The starting design was a 113-residue nanobody directed against a C40 family peptidase from Bacillota, or possibly one domain of it.

Target sequence: MGVPYVWGGTAPDGWDCSGYTQYVMKENGITIPRTAVEQYNTGTAVNKTDLKAGDLVFFTTYKPGASHVGFYMGDGKFIHASSAAKEVTINSLSEDYYTQHYIGARRYIQ

Starting nanobody: QVQLQESGGGLVQAGGSLRLSCAASGNTFSLSLMGWYRQAPGKEREFVAAILRSGRASYADSVKGRFTISRDNAKNTVYLQMNSLKPEDTAVYYCASNLFGYWGQGTQVTVSS

Computed backbone of the complex, before any changes:
Amino acid sequence: MGVPYVWGGTAPDGWDCSGYTQYVMKENGITIPRTAVEQYNTGTAVNKTDLKAGDLVFFTTYKPGASHVGFYMGDGKFIHASSAAKEVTINSLSEDYYTQHYIGARRYIQ
Amino acid sequence: QVQLQESGGGLVQAGGSLRLSCAASGNTFSLSLMGWYRQAPGKEREFVAAILRSGRASYADSVKGRFTISRDNAKNTVYLQMNSLKPEDTAVYYCASNLFGYWGQGTQVTVSS
């Protein structure tokens, strides 16, 4: 288990991207790893065409591999803790940035 | 524990309007995201709209411009104003919080042609 880093932890809640997903999963009674890399290496792989609300979506951002994670909401939307927004926010998988940086998805909620 | 209770569904003619409400009770500290999903017979549940505690909203493309989501944080209530309703909007509408942590029982919306 790696010590989680806090990227831009500017909200009173203090979450980074994978801390946010871990928190939400805990509220659903599901334990998942703390880091984005571990979350990506665990869970059932899901093709982009088969995404359902609650699936974790992963991106390569500031470093190689799974360095950012959020939850798919449906209709091409995902929610994530964003250092740029300094809060939890909603973006679209169709935005050029997220299309270019998408690496895969994992399902923990059947 | 959070309980969600939807209301405001019903039968309406195409082109009409309905306003859905979802009241949250219990431990509401964790309600950073509230939203609406819907499920038509024989289809999977699909995203409709969501709103953050900040008031920032997001909508499915199929409802954008016709539906408006809002919330009253003091009452822990989220609303969905549905205008220009179409038969294809017929579904059970579910209120949800934090995406998946808490769901309501659903309220039926039926739009007749």

All structures and binding outcomes were computed from models of the complex, not measured. Residues are numbered sequentially along each chain, without an antibody numbering scheme.

The nanobody's Leu33 (CDR1), Leu52 (CDR2) and Leu99 (CDR3) lay across a hydrophobic target surface comprising Phe71, Met73, Ile79, Val88 and Ile90. Its framework residues Tyr37 and Phe47 also packed on target Met73, and Tyr37 hydrogen-bonded to that residue's backbone. CDR1 and CDR3 made further hydrogen bonds to the target helix carrying Glu27 and Asn28. Each round applied substitutions to the working design, the best nanobody so far, and was compared with it.

## Round 1

The first variant combined p.Thr28Ser, p.Arg56Ile, p.Ser58Asn and p.Asn98Leu. Arg56 and Asn98 had hydrogen-bonded to target Thr89 and Glu27, respectively, Ser58 had packed on target Ile90, and Thr28 had no stable contact. The variant ranked far lower, with no reliable binding mode. Isoleucine and leucine side chains cannot supply those hydrogen bonds, which may have contributed.

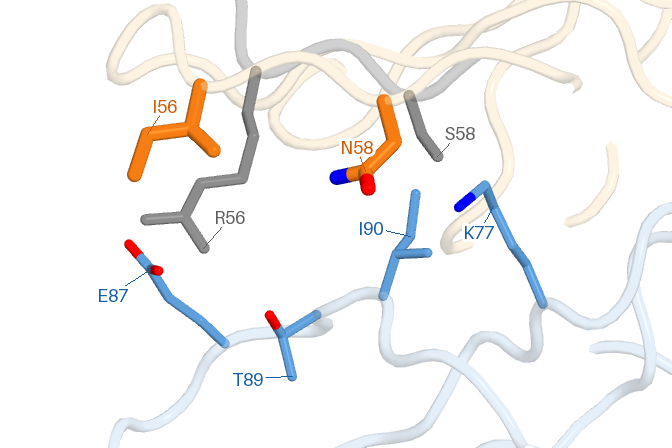
Positions of p.Ser58Asn and p.Arg56Ile near target Lys77, Thr89 and Ile90, with old side chains gray, new ones orange and target residues blue. Dashes in these pictures mark polar contacts in a single prediction; some don't hold up in repeat predictions, and the text doesn't count them.

## Round 2

In CDR2, p.Ala50Gly and p.Leu52Arg replaced an alanine that grazed target Met73 and Ile90 and a leucine packed on target Val88 and Ile90. Predicted affinity was much lower, and the complex could not be placed with confidence. A charged arginine probably suited this hydrophobic patch poorly.

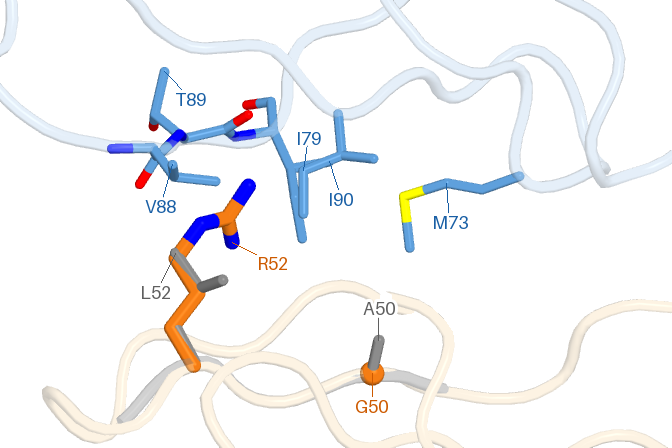
Substitutions p.Leu52Arg and p.Ala50Gly, overlaid on the earlier pose near target Val88 and Ile90.

## Round 3

Substitutions p.Ser30Tyr and p.Gly101Asn both faced the target helix, where Ser30 packed on Tyr23 and hydrogen-bonded to Glu27, and Gly101 bonded through its backbone to Asn28. The modelled interface deteriorated. Asn101 still bonded to target Asn28, but Tyr30 only brushed Glu27, and framework Tyr37 left target Ala53. The larger side chains may have disturbed the fit.

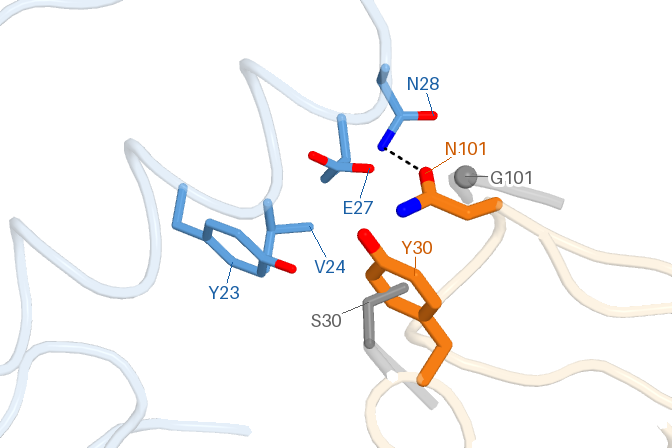
Substitutions p.Ser30Tyr and p.Gly101Asn beside target Tyr23, Glu27 and Asn28.

## Round 4

This round introduced p.Leu33Asn, p.Phe100Glu, p.Gly101Pro and p.Tyr102Lys. On the target, Leu33 had covered Met73 and Ile79, Phe100 had covered Ala53 and Gly54, Gly101 had bonded to Asn28, and Tyr102 had grazed Glu27. The variant fell far behind in the prediction and lacked a credible pose. Plausible causes included polar groups replacing hydrophobic packing, and proline's lack of a backbone NH.

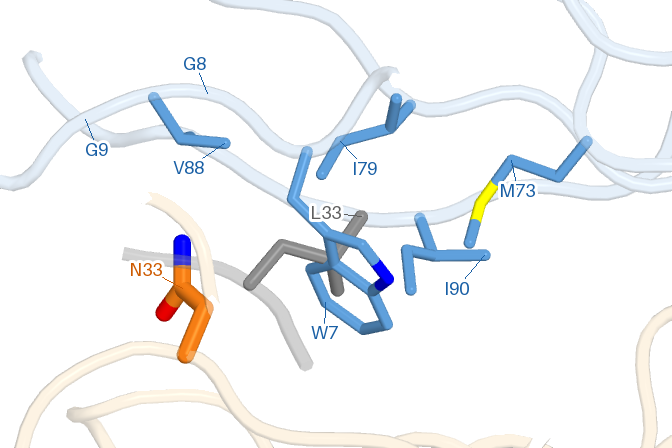
Substitution p.Leu33Asn near target Met73 and Ile79.

## Round 5

Substitutions p.Ala50Val and p.Leu99Tyr enlarged an alanine at the margin of target Met73 and Ile90 and a leucine packed on target Phe71, Met73 and Ile79. The pair underperformed in silico. Yet Val50 packed on target Met73, and Tyr99 kept the leucine's partners while hydrogen-bonding to the target backbone at Gly54, Tyr72 and Met73. These added contacts did not explain the decline.

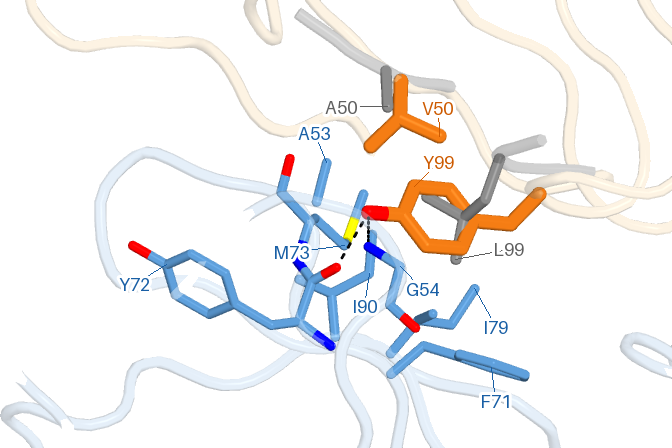
Substitutions p.Leu99Tyr and p.Ala50Val near target Phe71, Tyr72 and Met73.

## Round 6

The next set was p.Ser54Arg, p.Ser58Thr, p.Asn98Thr and p.Phe100Met. Ser54 had no lasting contact, while the others had engaged target Ile90, Glu27 and the Ala53–Gly54 pair, respectively. Predicted affinity dropped sharply, and no dependable pose emerged. Losing the flat aromatic ring at position 100 may have mattered, although its effect was not isolated.

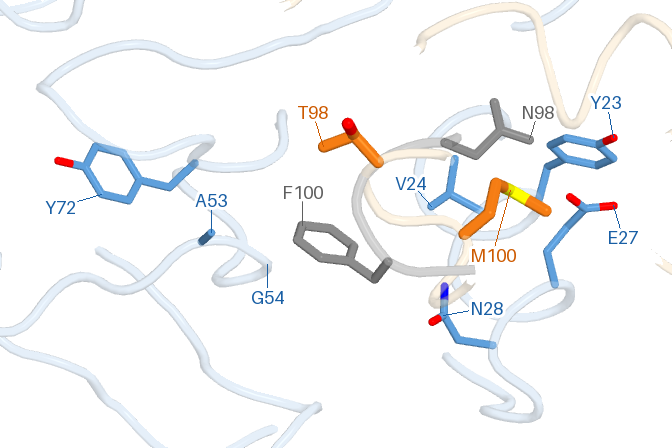
Substitutions p.Phe100Met and p.Asn98Thr, overlaid on the earlier pose near target Glu27, Ala53 and Gly54.

## Round 7

Substitutions p.Arg56Ser and p.Asn98Leu replaced the hydrogen-bond partners of target Thr89 and Glu27. The variant ranked far lower, and its placement was uncertain. The same positions had changed in round 1, suggesting that at least one of these polar side chains helped orient the nanobody.

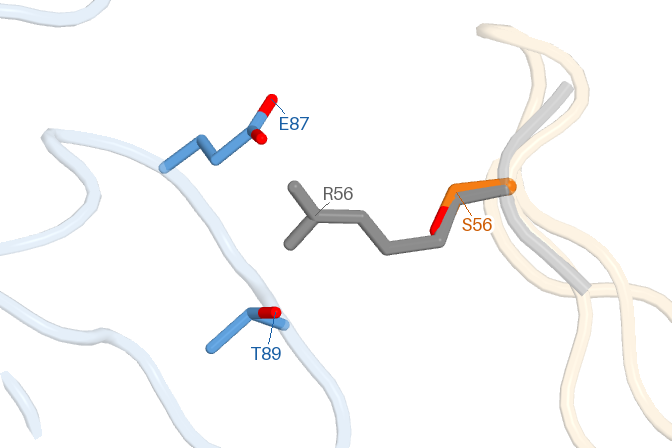
Substitution p.Arg56Ser, overlaid on the earlier pose beside target Glu87 and Thr89.

## Round 8

With p.Leu33Val and p.Leu52Trp, the leucine on target Met73 and Ile79 shrank and the one on target Val88 and Ile90 grew. The variant came out behind in the prediction. Trp52 packed on target Thr89 and Ile90 and bonded to the Val88 backbone, but Val33 scarcely reached the target. Despite gains elsewhere, framework Tyr37 lost its hydrogen bond and Phe47 left target Gly74, suggesting a less snug central fit.

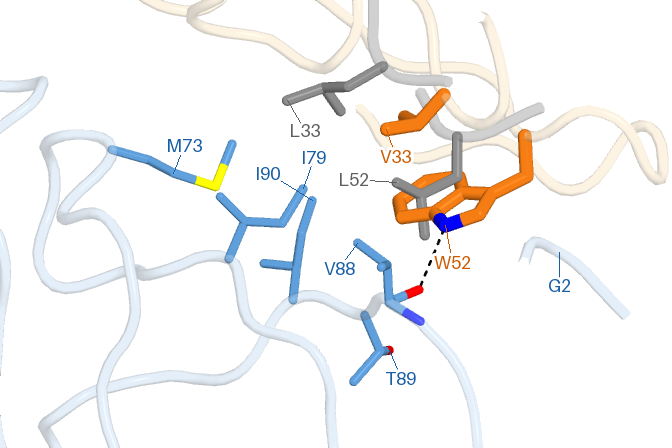
Substitutions p.Leu52Trp and p.Leu33Val near target Ile79, Val88 and Ile90.

## Round 9

This variant carried p.Ser30Leu, p.Leu52Val, p.Leu99Tyr and p.Phe100Leu. Ser30 had bonded to target Glu27, and the other residues had packed along the target surface from Ile90 through Met73 to Ala53. It underperformed by a wide margin in silico, without a convincing pose. The replacements were largely hydrophobic, so shape probably mattered too.

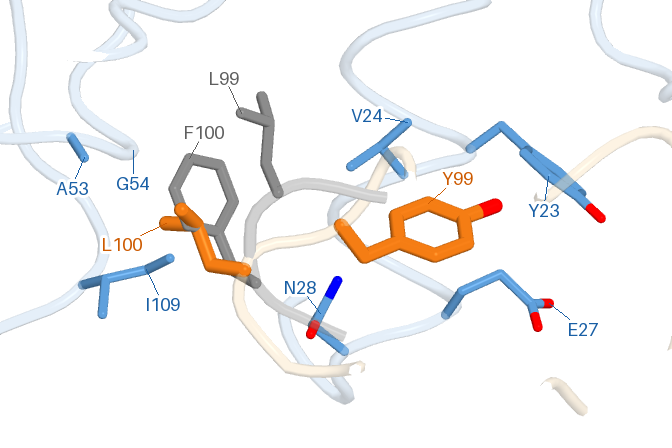
Substitutions p.Leu99Tyr and p.Phe100Leu near target Val24, Ala53 and Gly54.

## Round 10

Substitutions p.Arg56Ile and p.Asn98Gly removed the side chains bonded to target Thr89 and Glu27. Predicted affinity was lower, although a pose was retained. Ile56 made only glancing contact with target Glu87 and Thr89, while Gly98 bonded through its backbone to target Asn28 and nanobody Phe29 reached target Tyr23. These gains may have partly offset the lost bonds.

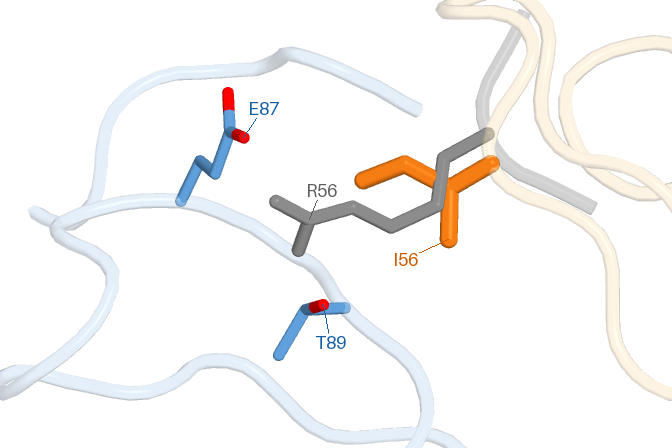
Substitution p.Arg56Ile beside target Glu87 and Thr89.

## Round 11

The substitutions were p.Leu52Trp, p.Arg56Lys, p.Ser58Met and p.Gly101Tyr. The old CDR2 residues had engaged the target strand from Val88 to Ile90, and Gly101 had bonded to target Asn28. The modelled interface deteriorated severely, leaving no well-defined pose. Added bulk on both flanks may have been hard to accommodate.

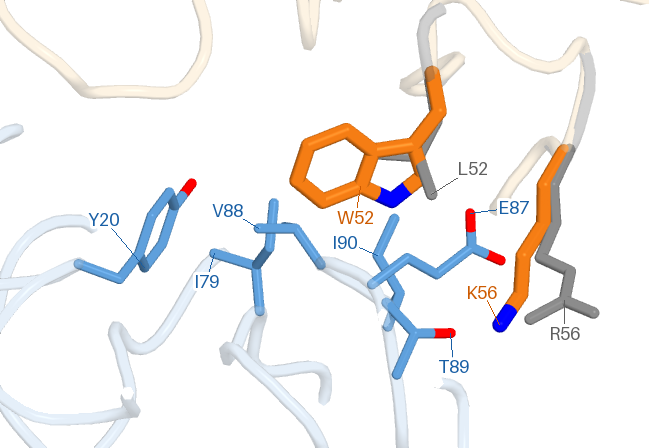
Substitutions p.Leu52Trp and p.Arg56Lys, overlaid on the earlier pose near target Val88, Thr89 and Ile90.

## Round 12

This round combined p.Ser30Arg, p.Ser32Met, p.Tyr59Phe and p.Tyr102Ile. Ser30 had engaged target Tyr23 and Glu27, Ser32 had no stable partner, Tyr59 had grazed target Asp75 and Lys77, and Tyr102 had grazed target Glu27. The variant ranked higher and became the working design.

Arg30 packed on target Tyr23 without the Glu27 bond, and Met32 gained packing on target Tyr20, while Phe59 and Ile102 stayed marginal. CDR3 also rearranged: Leu99 moved to target Val24 and Glu27, and Phe100 now covered target Phe71, Met73 and Ile79 as well. Better hydrophobic coverage was a plausible cause, though no single substitution could be credited.

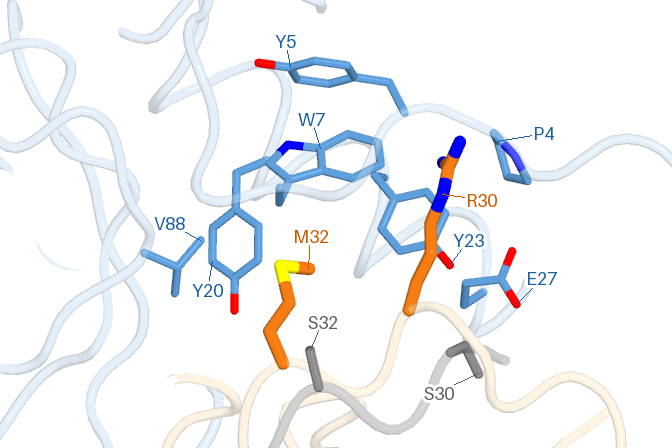
Substitutions p.Ser30Arg and p.Ser32Met near target Tyr20, Tyr23 and Glu27.

## Round 13

Substitutions p.Leu52Phe, p.Leu99Ser, p.Phe100Leu and p.Gly101Arg altered the contact with target Ile90 and the CDR3 segment spanning the target's helix and Met73 patch. The variant underperformed in silico. Phe52 packed more widely and framework Glu44 formed a salt bridge with target Lys52, but Ser99 and Arg101 held no stable contacts, and Leu100 kept only target Phe71. The CDR3 losses probably outweighed the gains.

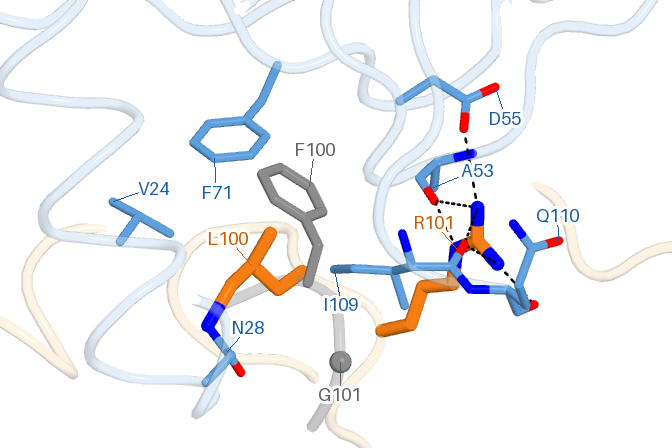
Substitutions p.Phe100Leu and p.Gly101Arg near target Asn28, Ala53 and Phe71.

## Round 14

Substitutions p.Leu33Gly and p.Leu52Phe replaced the leucines resting on target Met73 and Ile79 and on target Ile90. Predicted affinity was far lower, and the pose shifted. Phe52 packed as in round 13, but Gly33 merely brushed target Trp7, and the framework lost the same contacts as in round 8. Both rounds paired a smaller residue 33 with a larger residue 52, which may have tilted the nanobody.

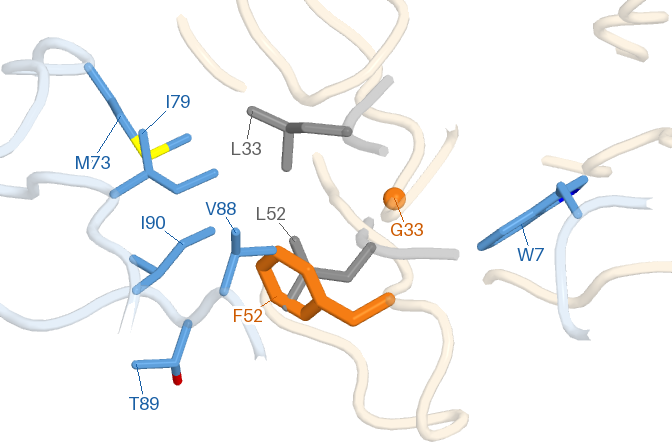
Substitutions p.Leu52Phe and p.Leu33Gly near target Trp7, Met73 and Ile90.

## Round 15

Here p.Leu52Glu and p.Asn98Thr changed the leucine on target Ile90 and an asparagine that now only skirted target Tyr20, Val24 and Ile79. The variant finished far behind in the prediction, with no trustworthy pose. Together with round 2, this suggested that position 52 tolerated neither charge.

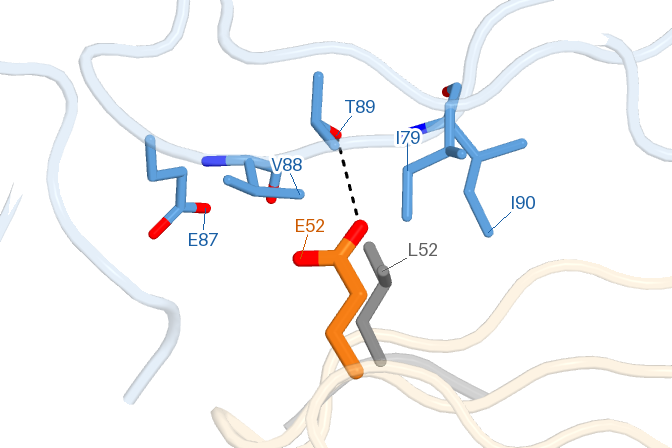
Substitution p.Leu52Glu near target Ile79, Val88 and Ile90.

## Round 16

This set comprised p.Ala50Ser, p.Phe59Leu, p.Phe100Glu and p.Ile102Val. Only Phe100 had packed substantially, over the target's Ala53–Gly54 pair and Met73 patch. The modelled interface deteriorated greatly, and the binding mode was unresolved. As in round 4, a carboxylate facing a nonpolar surface was a likely liability.

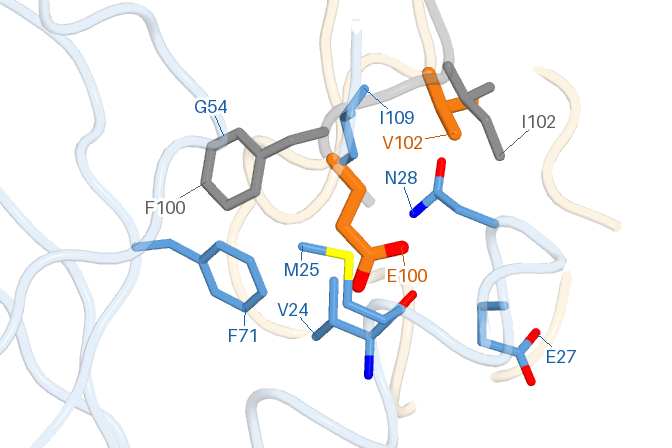
Substitutions p.Phe100Glu and p.Ile102Val, overlaid on the earlier pose near target Asn28, Gly54 and Phe71.

## Round 17

The variant contained p.Met32Ser, p.Arg56Ile, p.Phe100His and p.Ile102Tyr. On the target, Met32 had packed on Tyr20, Arg56 had bonded to Thr89, Phe100 had covered the Met73 patch, and Ile102 had grazed Asn28. It ranked lower. His100 bonded to the target's Ala53 backbone and Tyr102 to target Glu27, but His100 left the patch, and Ser32 and Ile56 made little contact. The new hydrogen bonds apparently did not compensate.

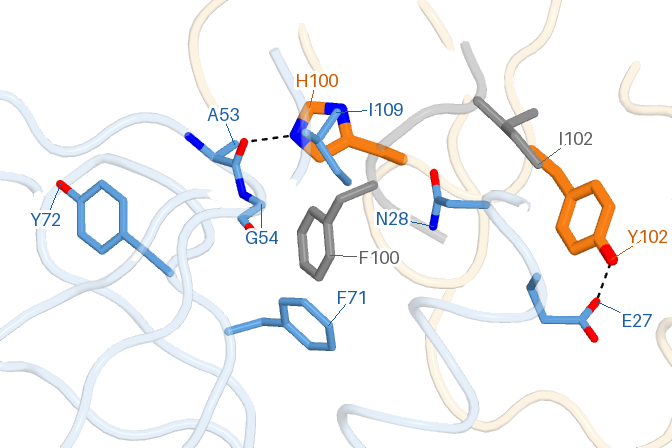
Substitutions p.Phe100His and p.Ile102Tyr near target Glu27, Ala53 and Ile109.

## Round 18

Substitutions p.Arg53Gly and p.Asn98Thr affected an arginine with no stable partner and the asparagine lying loosely by target Tyr20. Predicted affinity was lower. Neither new residue engaged the target, and nanobody Arg30, Met32 and Leu99 lost packing on the target helix. An indirect effect on loop conformation was possible.

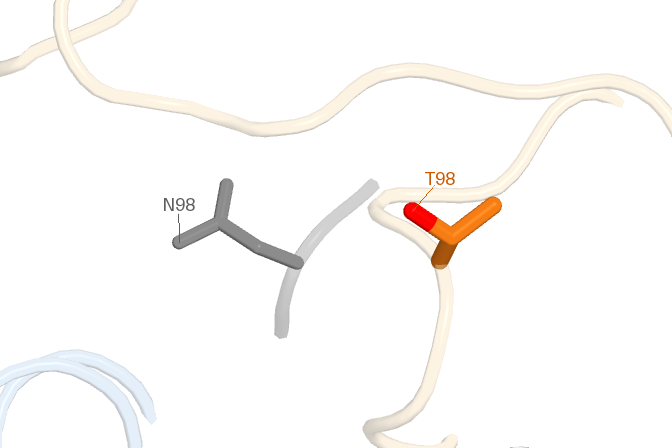
Substitution p.Asn98Thr, with the old binder overlaid on the new pose and no target residue close enough to draw.

## Round 19

Substitutions p.Arg30Asn and p.Asn98Asp replaced the arginine on target Tyr23 and the asparagine near target Tyr20. The variant outperformed the working design in silico and replaced it. Asn30 packed on target Pro12 and Asp98 hydrogen-bonded to target Tyr20, while nanobody Ser58 left target Ile90. A carboxylate is a good acceptor for a tyrosine hydroxyl, which may explain the gain, although the substitutions were not tested separately.

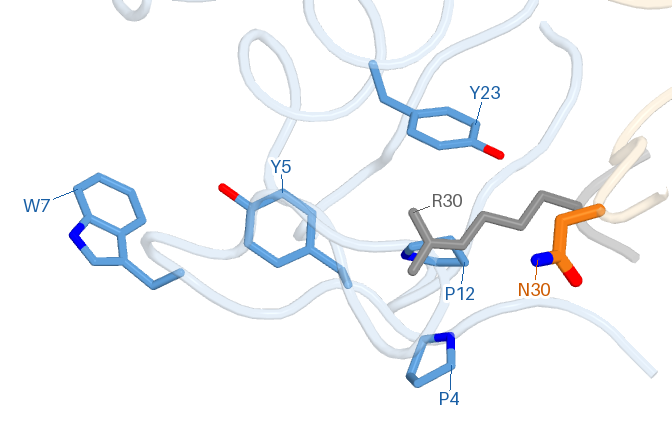
Substitution p.Arg30Asn near target Pro12 and Tyr23.

## The resulting design

The round 19 variant was the best overall, ranking far above the start with a confidently predicted interface. Its net substitutions were p.Ser30Asn, p.Ser32Met, p.Tyr59Phe, p.Asn98Asp and p.Tyr102Ile.

Final nanobody: QVQLQESGGGLVQAGGSLRLSCAASGNTFNLMLMGWYRQAPGKEREFVAAILRSGRASFADSVKGRFTISRDNAKNTVYLQMNSLKPEDTAVYYCASDLFGIWGQGTQVTVSS

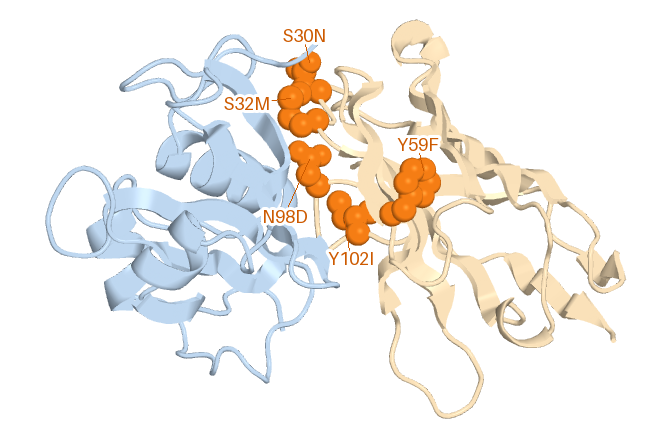
The final complex, with the target pale blue, the nanobody pale orange and side chains that differ from the start as orange spheres.

## What the predictions favor

The predictions favored hydrophobic cover of target Phe71, Met73, Ile79 and Ile90 by nanobody Leu33, Leu52 and Phe100, supported by framework Tyr37 and Phe47. Nanobody Leu99 on target Val24 and Glu27, and Met32 on target Val3, Trp15 and Val88, extended that packing. Around it, the preferred polar links were nanobody Arg56 to target Thr89 and the Ile90 backbone, Asp98 to target Tyr20, and the Gly101 backbone to target Asn28.

Because substitutions were always combined, the cautions apply to positions only by inference. The models disfavored variants with charge at nanobody position 52 or 100, a smaller or polar residue at 33, leucine or threonine at 98, or a replacement for Arg56 or Gly101. Extra bulk or new hydrogen bonds did not raise predicted affinity when central packing was lost.